The target is a cysteine methyltransferase from Galactobacter, possibly a single domain of it.

Target sequence: MPAFPDPESIDEAVYRVLEAVPAGRVTSYGAVAELLGLSTPRRPAAAMRRAPDGLPWWRLIRADGTLPPTLLARAREHREREGTPHGTLGAQPSARWEPTPEEVDAILARLDELREPSA

Starting nanobody, numbered sequentially: QVQLQESGGGLVQAGGSLRLSCAASGSTSGIFLMGWYRQAPGKEREFVATIWPAGMALYADSVKGRFTISRDNAKNTVYLQMNSLKPEDTAVYYCAVDDLDDDDGDSYYLYWGQGTQVTVSS

Structure prediction before any mutation:
Amino acid sequence: MPAFPDPESIDEAVYRVLEAVPAGRVTSYGAVAELLGLSTPRRPAAAMRRAPDGLPWWRLIRADGTLPPTLLARAREHREREGTPHGTLGAQPSARWEPTPEEVDAILARLDELREPSA
Amino acid sequence: QVQLQESGGGLVQAGGSLRLSCAASGSTSGIFLMGWYRQAPGKEREFVATIWPAGMALYADSVKGRFTISRDNAKNTVYLQMNSLKPEDTAVYYCAVDDLDDDDGDSYYLYWGQGTQVTVSS
């Protein structure tokens, strides 16, 4: 796959993957990095520092199921509204989004415009 | 090890305005979310607002449209502009900061300020 040309294109790719996570499901920084071909979960984490308005940030968790503490109350409201399996500490393992290869391909095709043209 | 210092609280008439500030110092390179909570006498501490580094903001329904959170990343300072204040807004207001570890990002550290009193008289 062609590389992303700049940090802003990587950020946008991360946000589009998050927007593709179904209501009631969650994904992790590592899963987003893997889907996009990024070398480390730190790249999606860096994108969240620049998170735009309207992003479904409550669907993105650490591998251990946790969120930043100041977001916990608002995340719980979203999870209850969406029917996300969760406990006191965060989303349950059954909430993990596991897209099919076909779904992954469709998502990646929609991101092609963000990548450098083929060399 | 982040230290937080709130300022700007005080006594104000209903309908009035106050601006709270909270400056973070110490090991500030990992600061991620900055926000405000409040606690009225006999009540549990409640969420007021939080803001991402790039400016996305969340508000409690009870303050939406009246309060505005903002931050100055160069000063590591978060602000709360409180307009149209009501007696129900009377509380100690606490600055809160989530610190994201720059290594692997494997923990969040929560820091609280000491609080600043806001009293809204009728």

All structures and binding effects here are computed predictions, and none comes from an experiment.

Design 1 applies L33→E + W52→F + Y108→G to the nanobody and ranks lower than the start, which remains the working design. No reliable pose emerges. Originally, L33 and W52 both lie against target L71, while Y108 in CDR3 covers target R62 and L67 to P69 and hydrogen-bonds to target Y29. Shrinking both aromatics and adding a charge probably weakens this largely nonpolar fit.

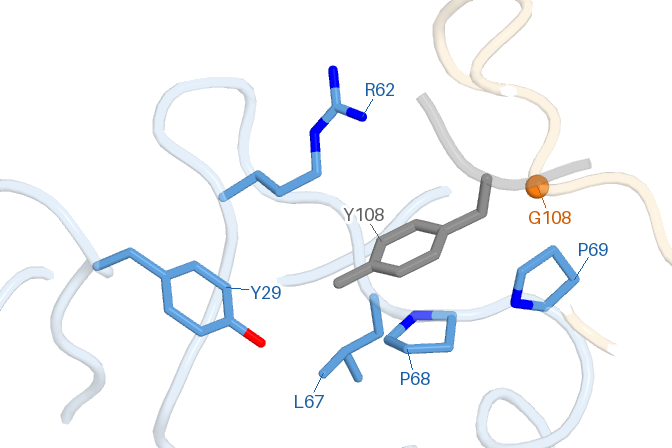
Y108→G, overlaid on the earlier pose, near target Y29, R62 and L67 to P69, with the old side chain gray, the new orange and the target blue. Here and below, any dashes link polar atoms that lie close in one sampled model; the text counts only contacts that most of the models share.

L58→S + D104→E + D106→N is predicted to impair binding. The placement is uncertain, so only the old contacts offer clues. Serine may be too small and polar to replace CDR2's L58 against target W57, and N106 removes a negative charge near target R62.

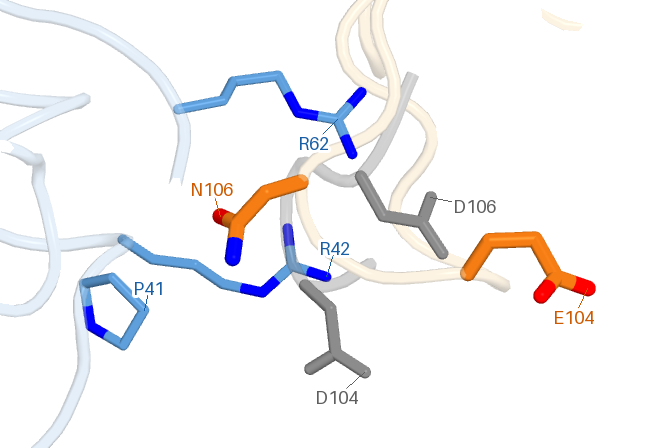
D106→N and D104→E beside target P41, R42 and R62.

With L58→F + D103→T + S107→T, the nanobody is a poorer predicted binder, again without a dependable pose. D103 and S107 only graze the target, so suspicion falls on position 58, where a rigid ring may fit target W57 less well than leucine.

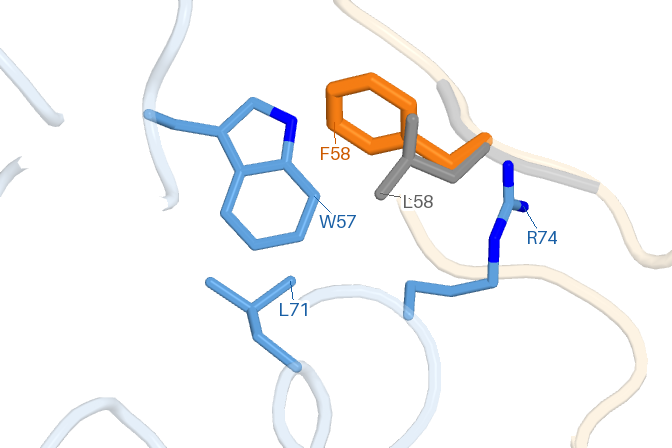
L58→F, overlaid on the earlier pose, with target W57, L71 and R74.

G105→V + D106→E + Y108→M, all in CDR3, ranks higher and becomes the working design. Where glycine made no lasting contact, V105 rests on target Y29, P41 and A45. The longer E106 reaches target A63 and hydrogen-bonds to its backbone, though it also nears the like-charged target D64. M108 packs only on target P68, so the other gains may outweigh the lost tyrosine contacts.

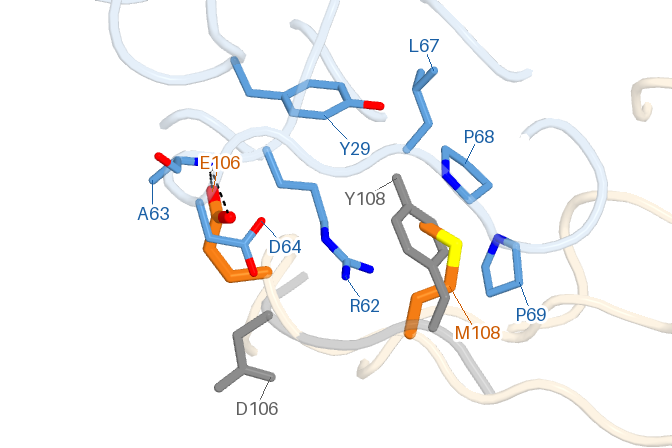
Y108→M and D106→E among target Y29, R62 to D64 and L67 to P69.

Design 5, L58→F + L100→Y + D102→E, ranks far lower. Its pose cannot be trusted. L58 had been nestled against target W57 and R74, and L100 brushed target R49; larger rings might crowd either site.

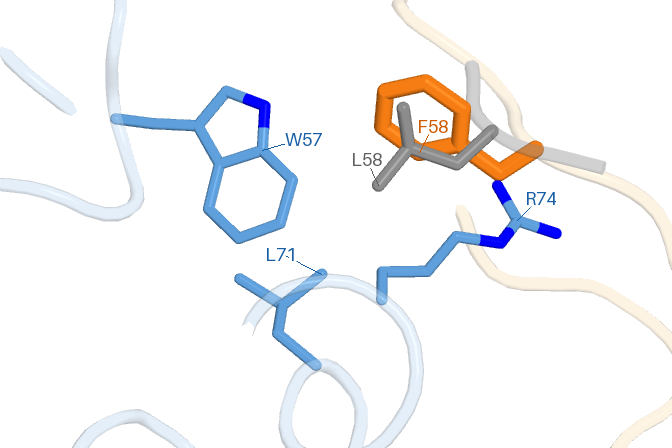
L58→F next to target W57, L71 and R74.

W52→L + P53→I + D102→K is predicted to impair binding severely. No convincing complex forms. CDR2 gives up the broad tryptophan ring on target W57 and L71 and the rigid proline against target R49, while K102 brings a possibly repulsive charge near target R42.

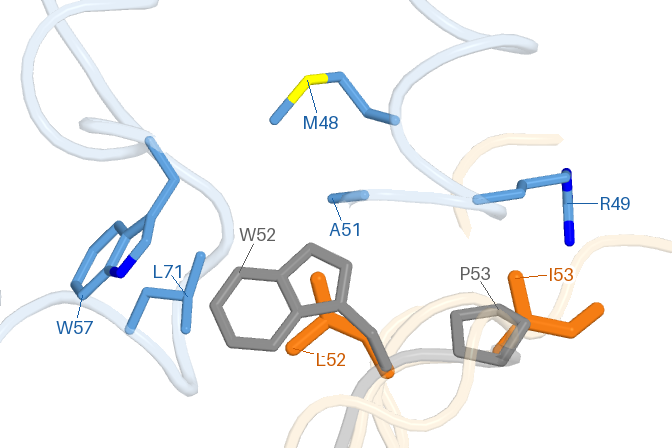
W52→L and P53→I, overlaid on the earlier pose, near target R49, W57 and L71.

S29→D + P53→D + D102→Q gives a poorer predicted binder. Yet D53 keeps proline's packing on target R49 and adds a salt bridge, Q102 gains a backbone hydrogen bond to target R42, and position 29 stays peripheral. These contacts do not explain the drop, though proline's stiffening of the loop may matter.

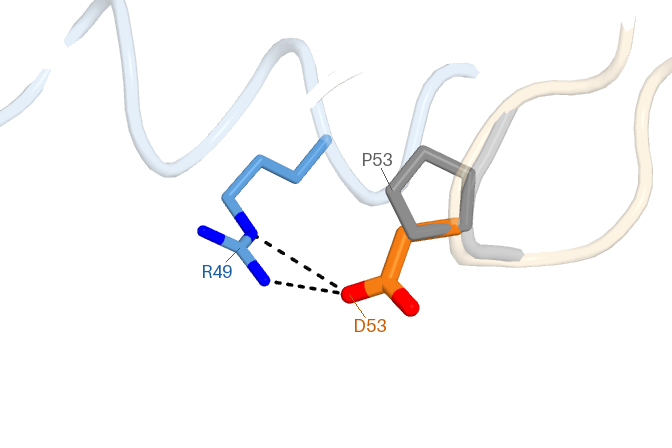
P53→D beside target R49.

P53→K + A96→L + L110→Y ranks much lower, with no credible pose. Lysine puts a positive charge where proline met target R49. The other mutations add bulk by target P69 and T70, where room may be limited.

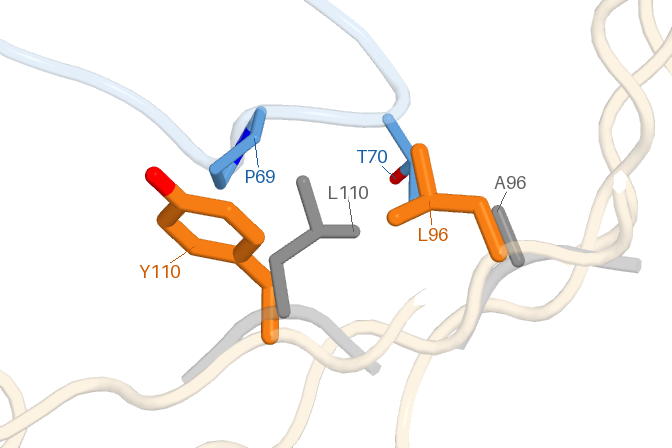
L110→Y and A96→L near target P69 and T70.

G30→D + A96→N + M108→Y is predicted to improve binding and is carried forward. The restored tyrosine spreads over target R62, T66 and P69 and hydrogen-bonds to T66, a plausible gain over methionine. D30 loses glycine's backbone hydrogen bond to target R49, and N96 hardly meets target T70. Elsewhere, the binder's L100 settles on target A45 and bonds to R49 through its backbone.

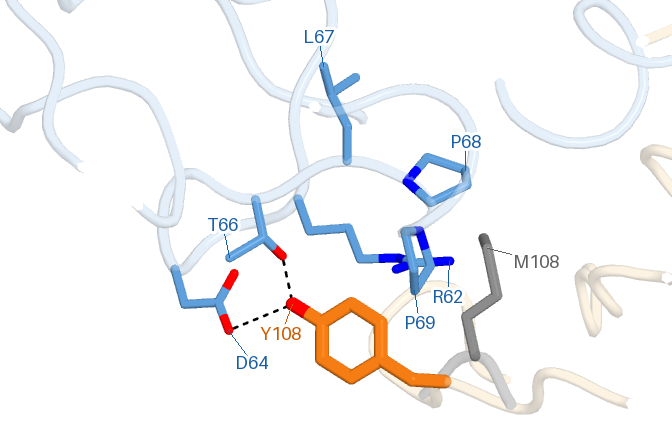
M108→Y among target R62, D64 and T66 to P69.

Design 10 carries D102→M + V105→A + Y108→F and ranks lower. M102 trades a salt bridge with target R49 for a backbone hydrogen bond to target R42, and A105 loses valine's hold on target Y29 and P41. Lacking a hydroxyl, F108 cannot bond to target T66. Any of these losses could contribute.

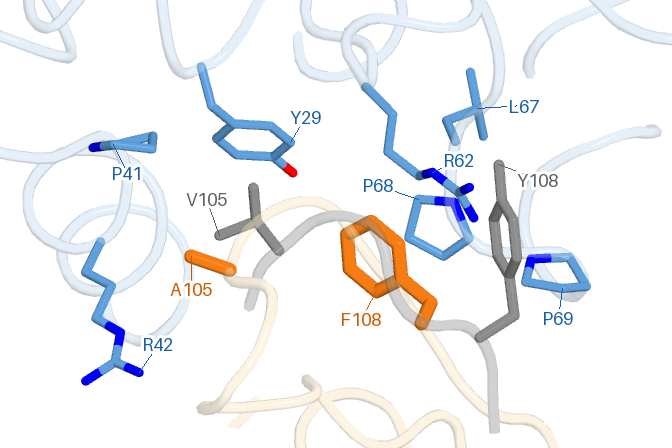
Y108→F and V105→A with target Y29, P41, R62 and L67 to P69.

The combination T50→I + P53→V + D101→L is a poorer predicted binder. I50 packs more fully on target T70 and L71, V53 adds a backbone hydrogen bond to target R49, and position 101 stays clear. However, the binder's I31 loses its hydrogen bond to R49 and D102 its salt bridge, which may cancel the local gains.

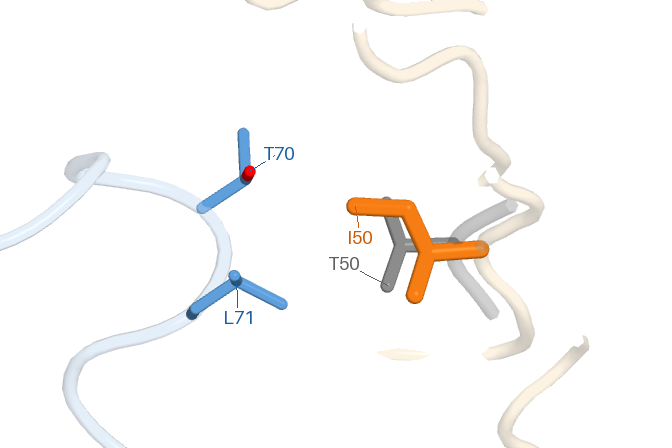
T50→I against target T70 and L71.

L100→M + V105→A + L110→R ranks higher, making it the new working design. M100 keeps leucine's contacts with target A45 and R49, while A105 retains only a backbone hydrogen bond to target R62. R110 still lies along target P69, and its polar tip now bonds to target T70. The binder's F47, T50 and N96 also engage T70, suggesting that a closer fit there drives the gain.

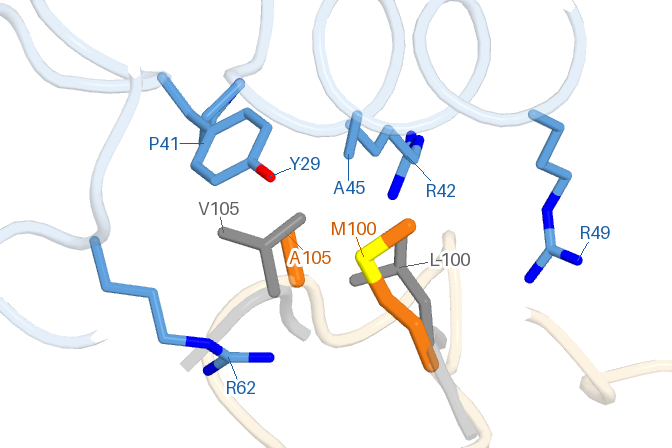
L100→M and V105→A near target Y29, P41, A45, R49 and R62.

F32→G + M100→L + R110→L is predicted to impair binding greatly. In CDR1, F32 spanned target M48, R49 and P68, a surface glycine cannot cover. L100 leaves target A45, and the T70 contacts gained in design 12 vanish. Since both leucines occur in earlier working designs, the missing ring is probably the main cost.

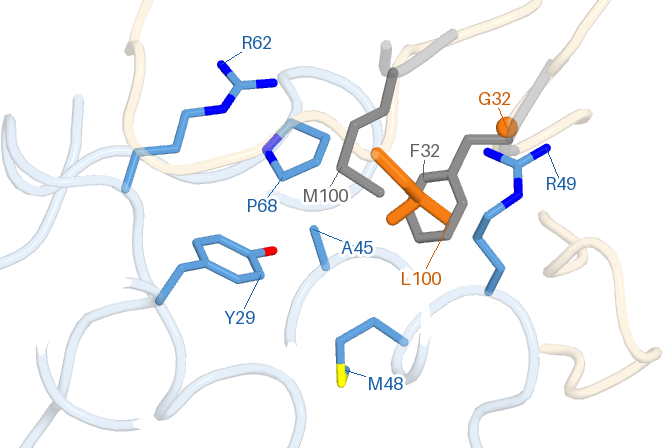
M100→L and F32→G with target A45, M48, R49 and P68.

With S29→G + L58→I + Y108→F, the design ranks lower. Position 29 was marginal, and I58 still meets target W57 and R74. F108 preserves the ring's packing but loses the hydrogen bond that tyrosine makes to target R62 in the working design, so the hydroxyl may be useful.

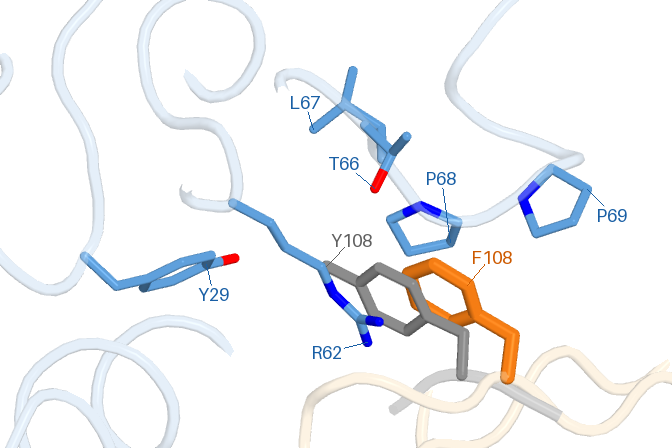
Y108→F beside target R62 and T66 to P69.

Design 15, D30→G + E106→D + R110→L, is a poorer predicted binder. D106 picks up contacts with target A63, but G30 lacks the backbone hydrogen bond that D30 now makes to target R49. L110 cannot bond to target T70, and the binder's F47 and T50 again lose that residue, possibly outweighing the gain.

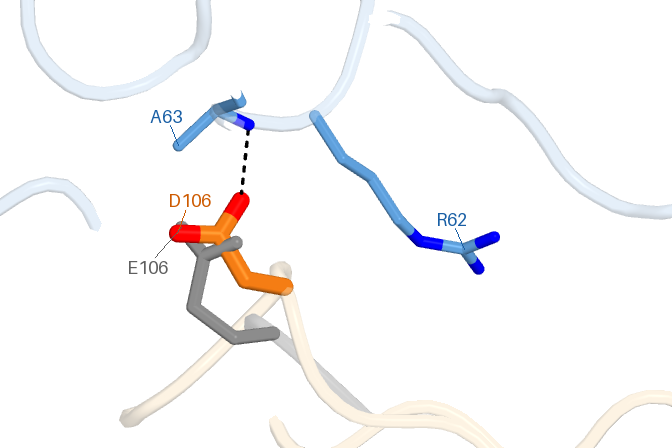
E106→D near target R62 and A63.

L58→A + D98→E + S107→Q is predicted to impair binding. E98 keeps aspartate's hydrogen bonds to target T70 and adds packing, while Q107 makes no lasting contact. Alanine no longer reaches target W57 and R74, a likely cost, and the binder's R110 also loses its bond to T70.

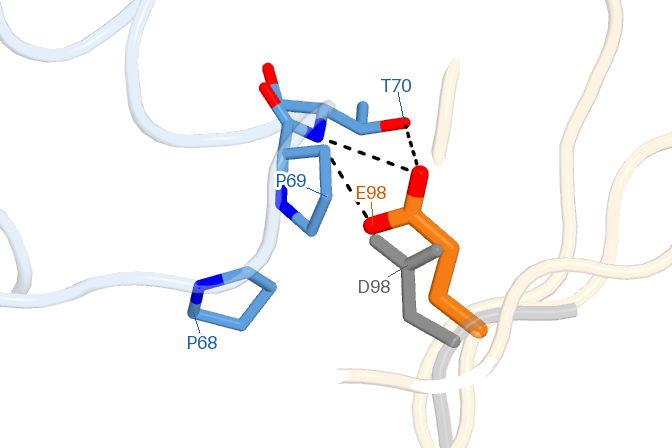
D98→E beside target P68, P69 and T70.

M56→N + Y108→S + R110→L ranks far lower. N56 gains a hydrogen bond to the backbone of target P52 but leaves target W57. S108 still bonds to target R62 yet covers none of L67 to P69, and L110 drops the bond to target T70. Polar contacts seem a poor substitute for the lost packing.

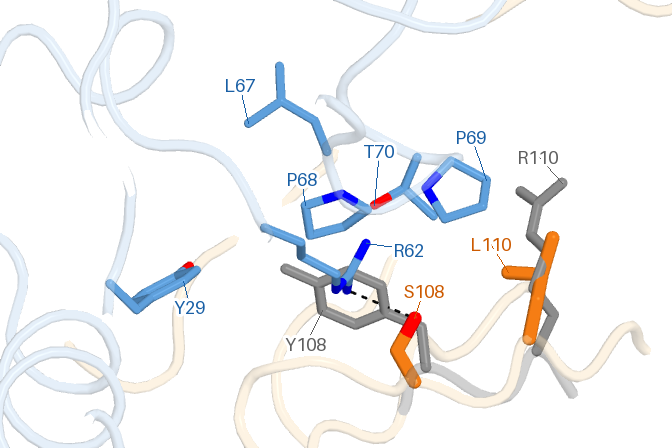
Y108→S and R110→L with target R62 and L67 to T70.

L58→I + D102→M + Y108→R yields a poorer predicted binder. I58 retains leucine's partners, and M102 gains packing on target Y29 and A45. R108 loses all of tyrosine's steady contacts, perhaps because target R62 repels it.

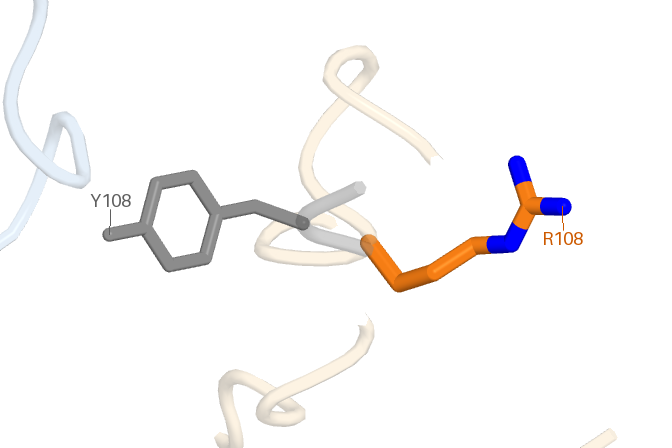
Y108→R, with the old binder overlaid on the new pose and no target residue close enough to draw.

The best overall is design 12, which carries G30→D + A96→N + L100→M + G105→A + D106→E + L110→R relative to the start. It ranks far higher than the starting nanobody, although its modelled interface is only moderately confident.

Final sequence: QVQLQESGGGLVQAGGSLRLSCAASGSTSDIFLMGWYRQAPGKEREFVATIWPAGMALYADSVKGRFTISRDNAKNTVYLQMNSLKPEDTAVYYCNVDDMDDDDAESYYRYWGQGTQVTVSS

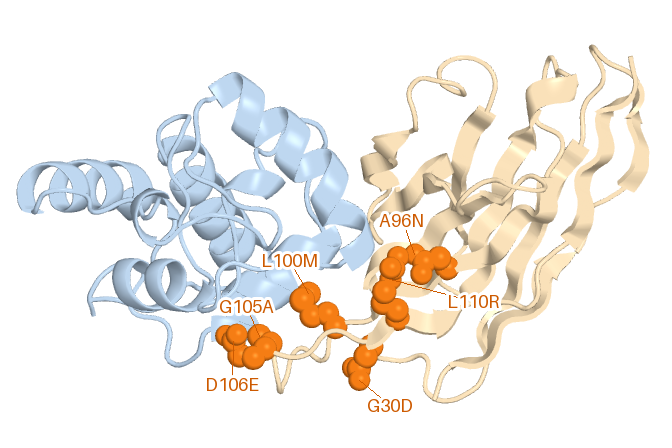
The final complex, with the target pale blue, the binder pale orange and the mutated side chains as orange spheres.

The predictions favor broad nonpolar packing edged by hydrogen bonds, though no mutation was tried alone. On the binder, that means aromatic F32 against target M48, R49 and P68, with L33, W52, M56 and L58 covering the surface formed by target W57, P68, L71 and R74. Position 108 does best as tyrosine, whose ring covers target L67 to P69 while it hydrogen-bonds to target R62. Target T70 suits polar partners, here the binder's N96, D98 and R110. Target R49 and R62 are held largely by the binder's backbone, at positions 30, 31, 54 and 100 and at 105 and 106 respectively.

The predictions argue against shrinking the binder's aromatics, replacing P53 or L58, returning R110 to leucine, or placing positive charges beside the target's arginines. An extra salt bridge or hydrogen bond does not by itself make a better predicted binder.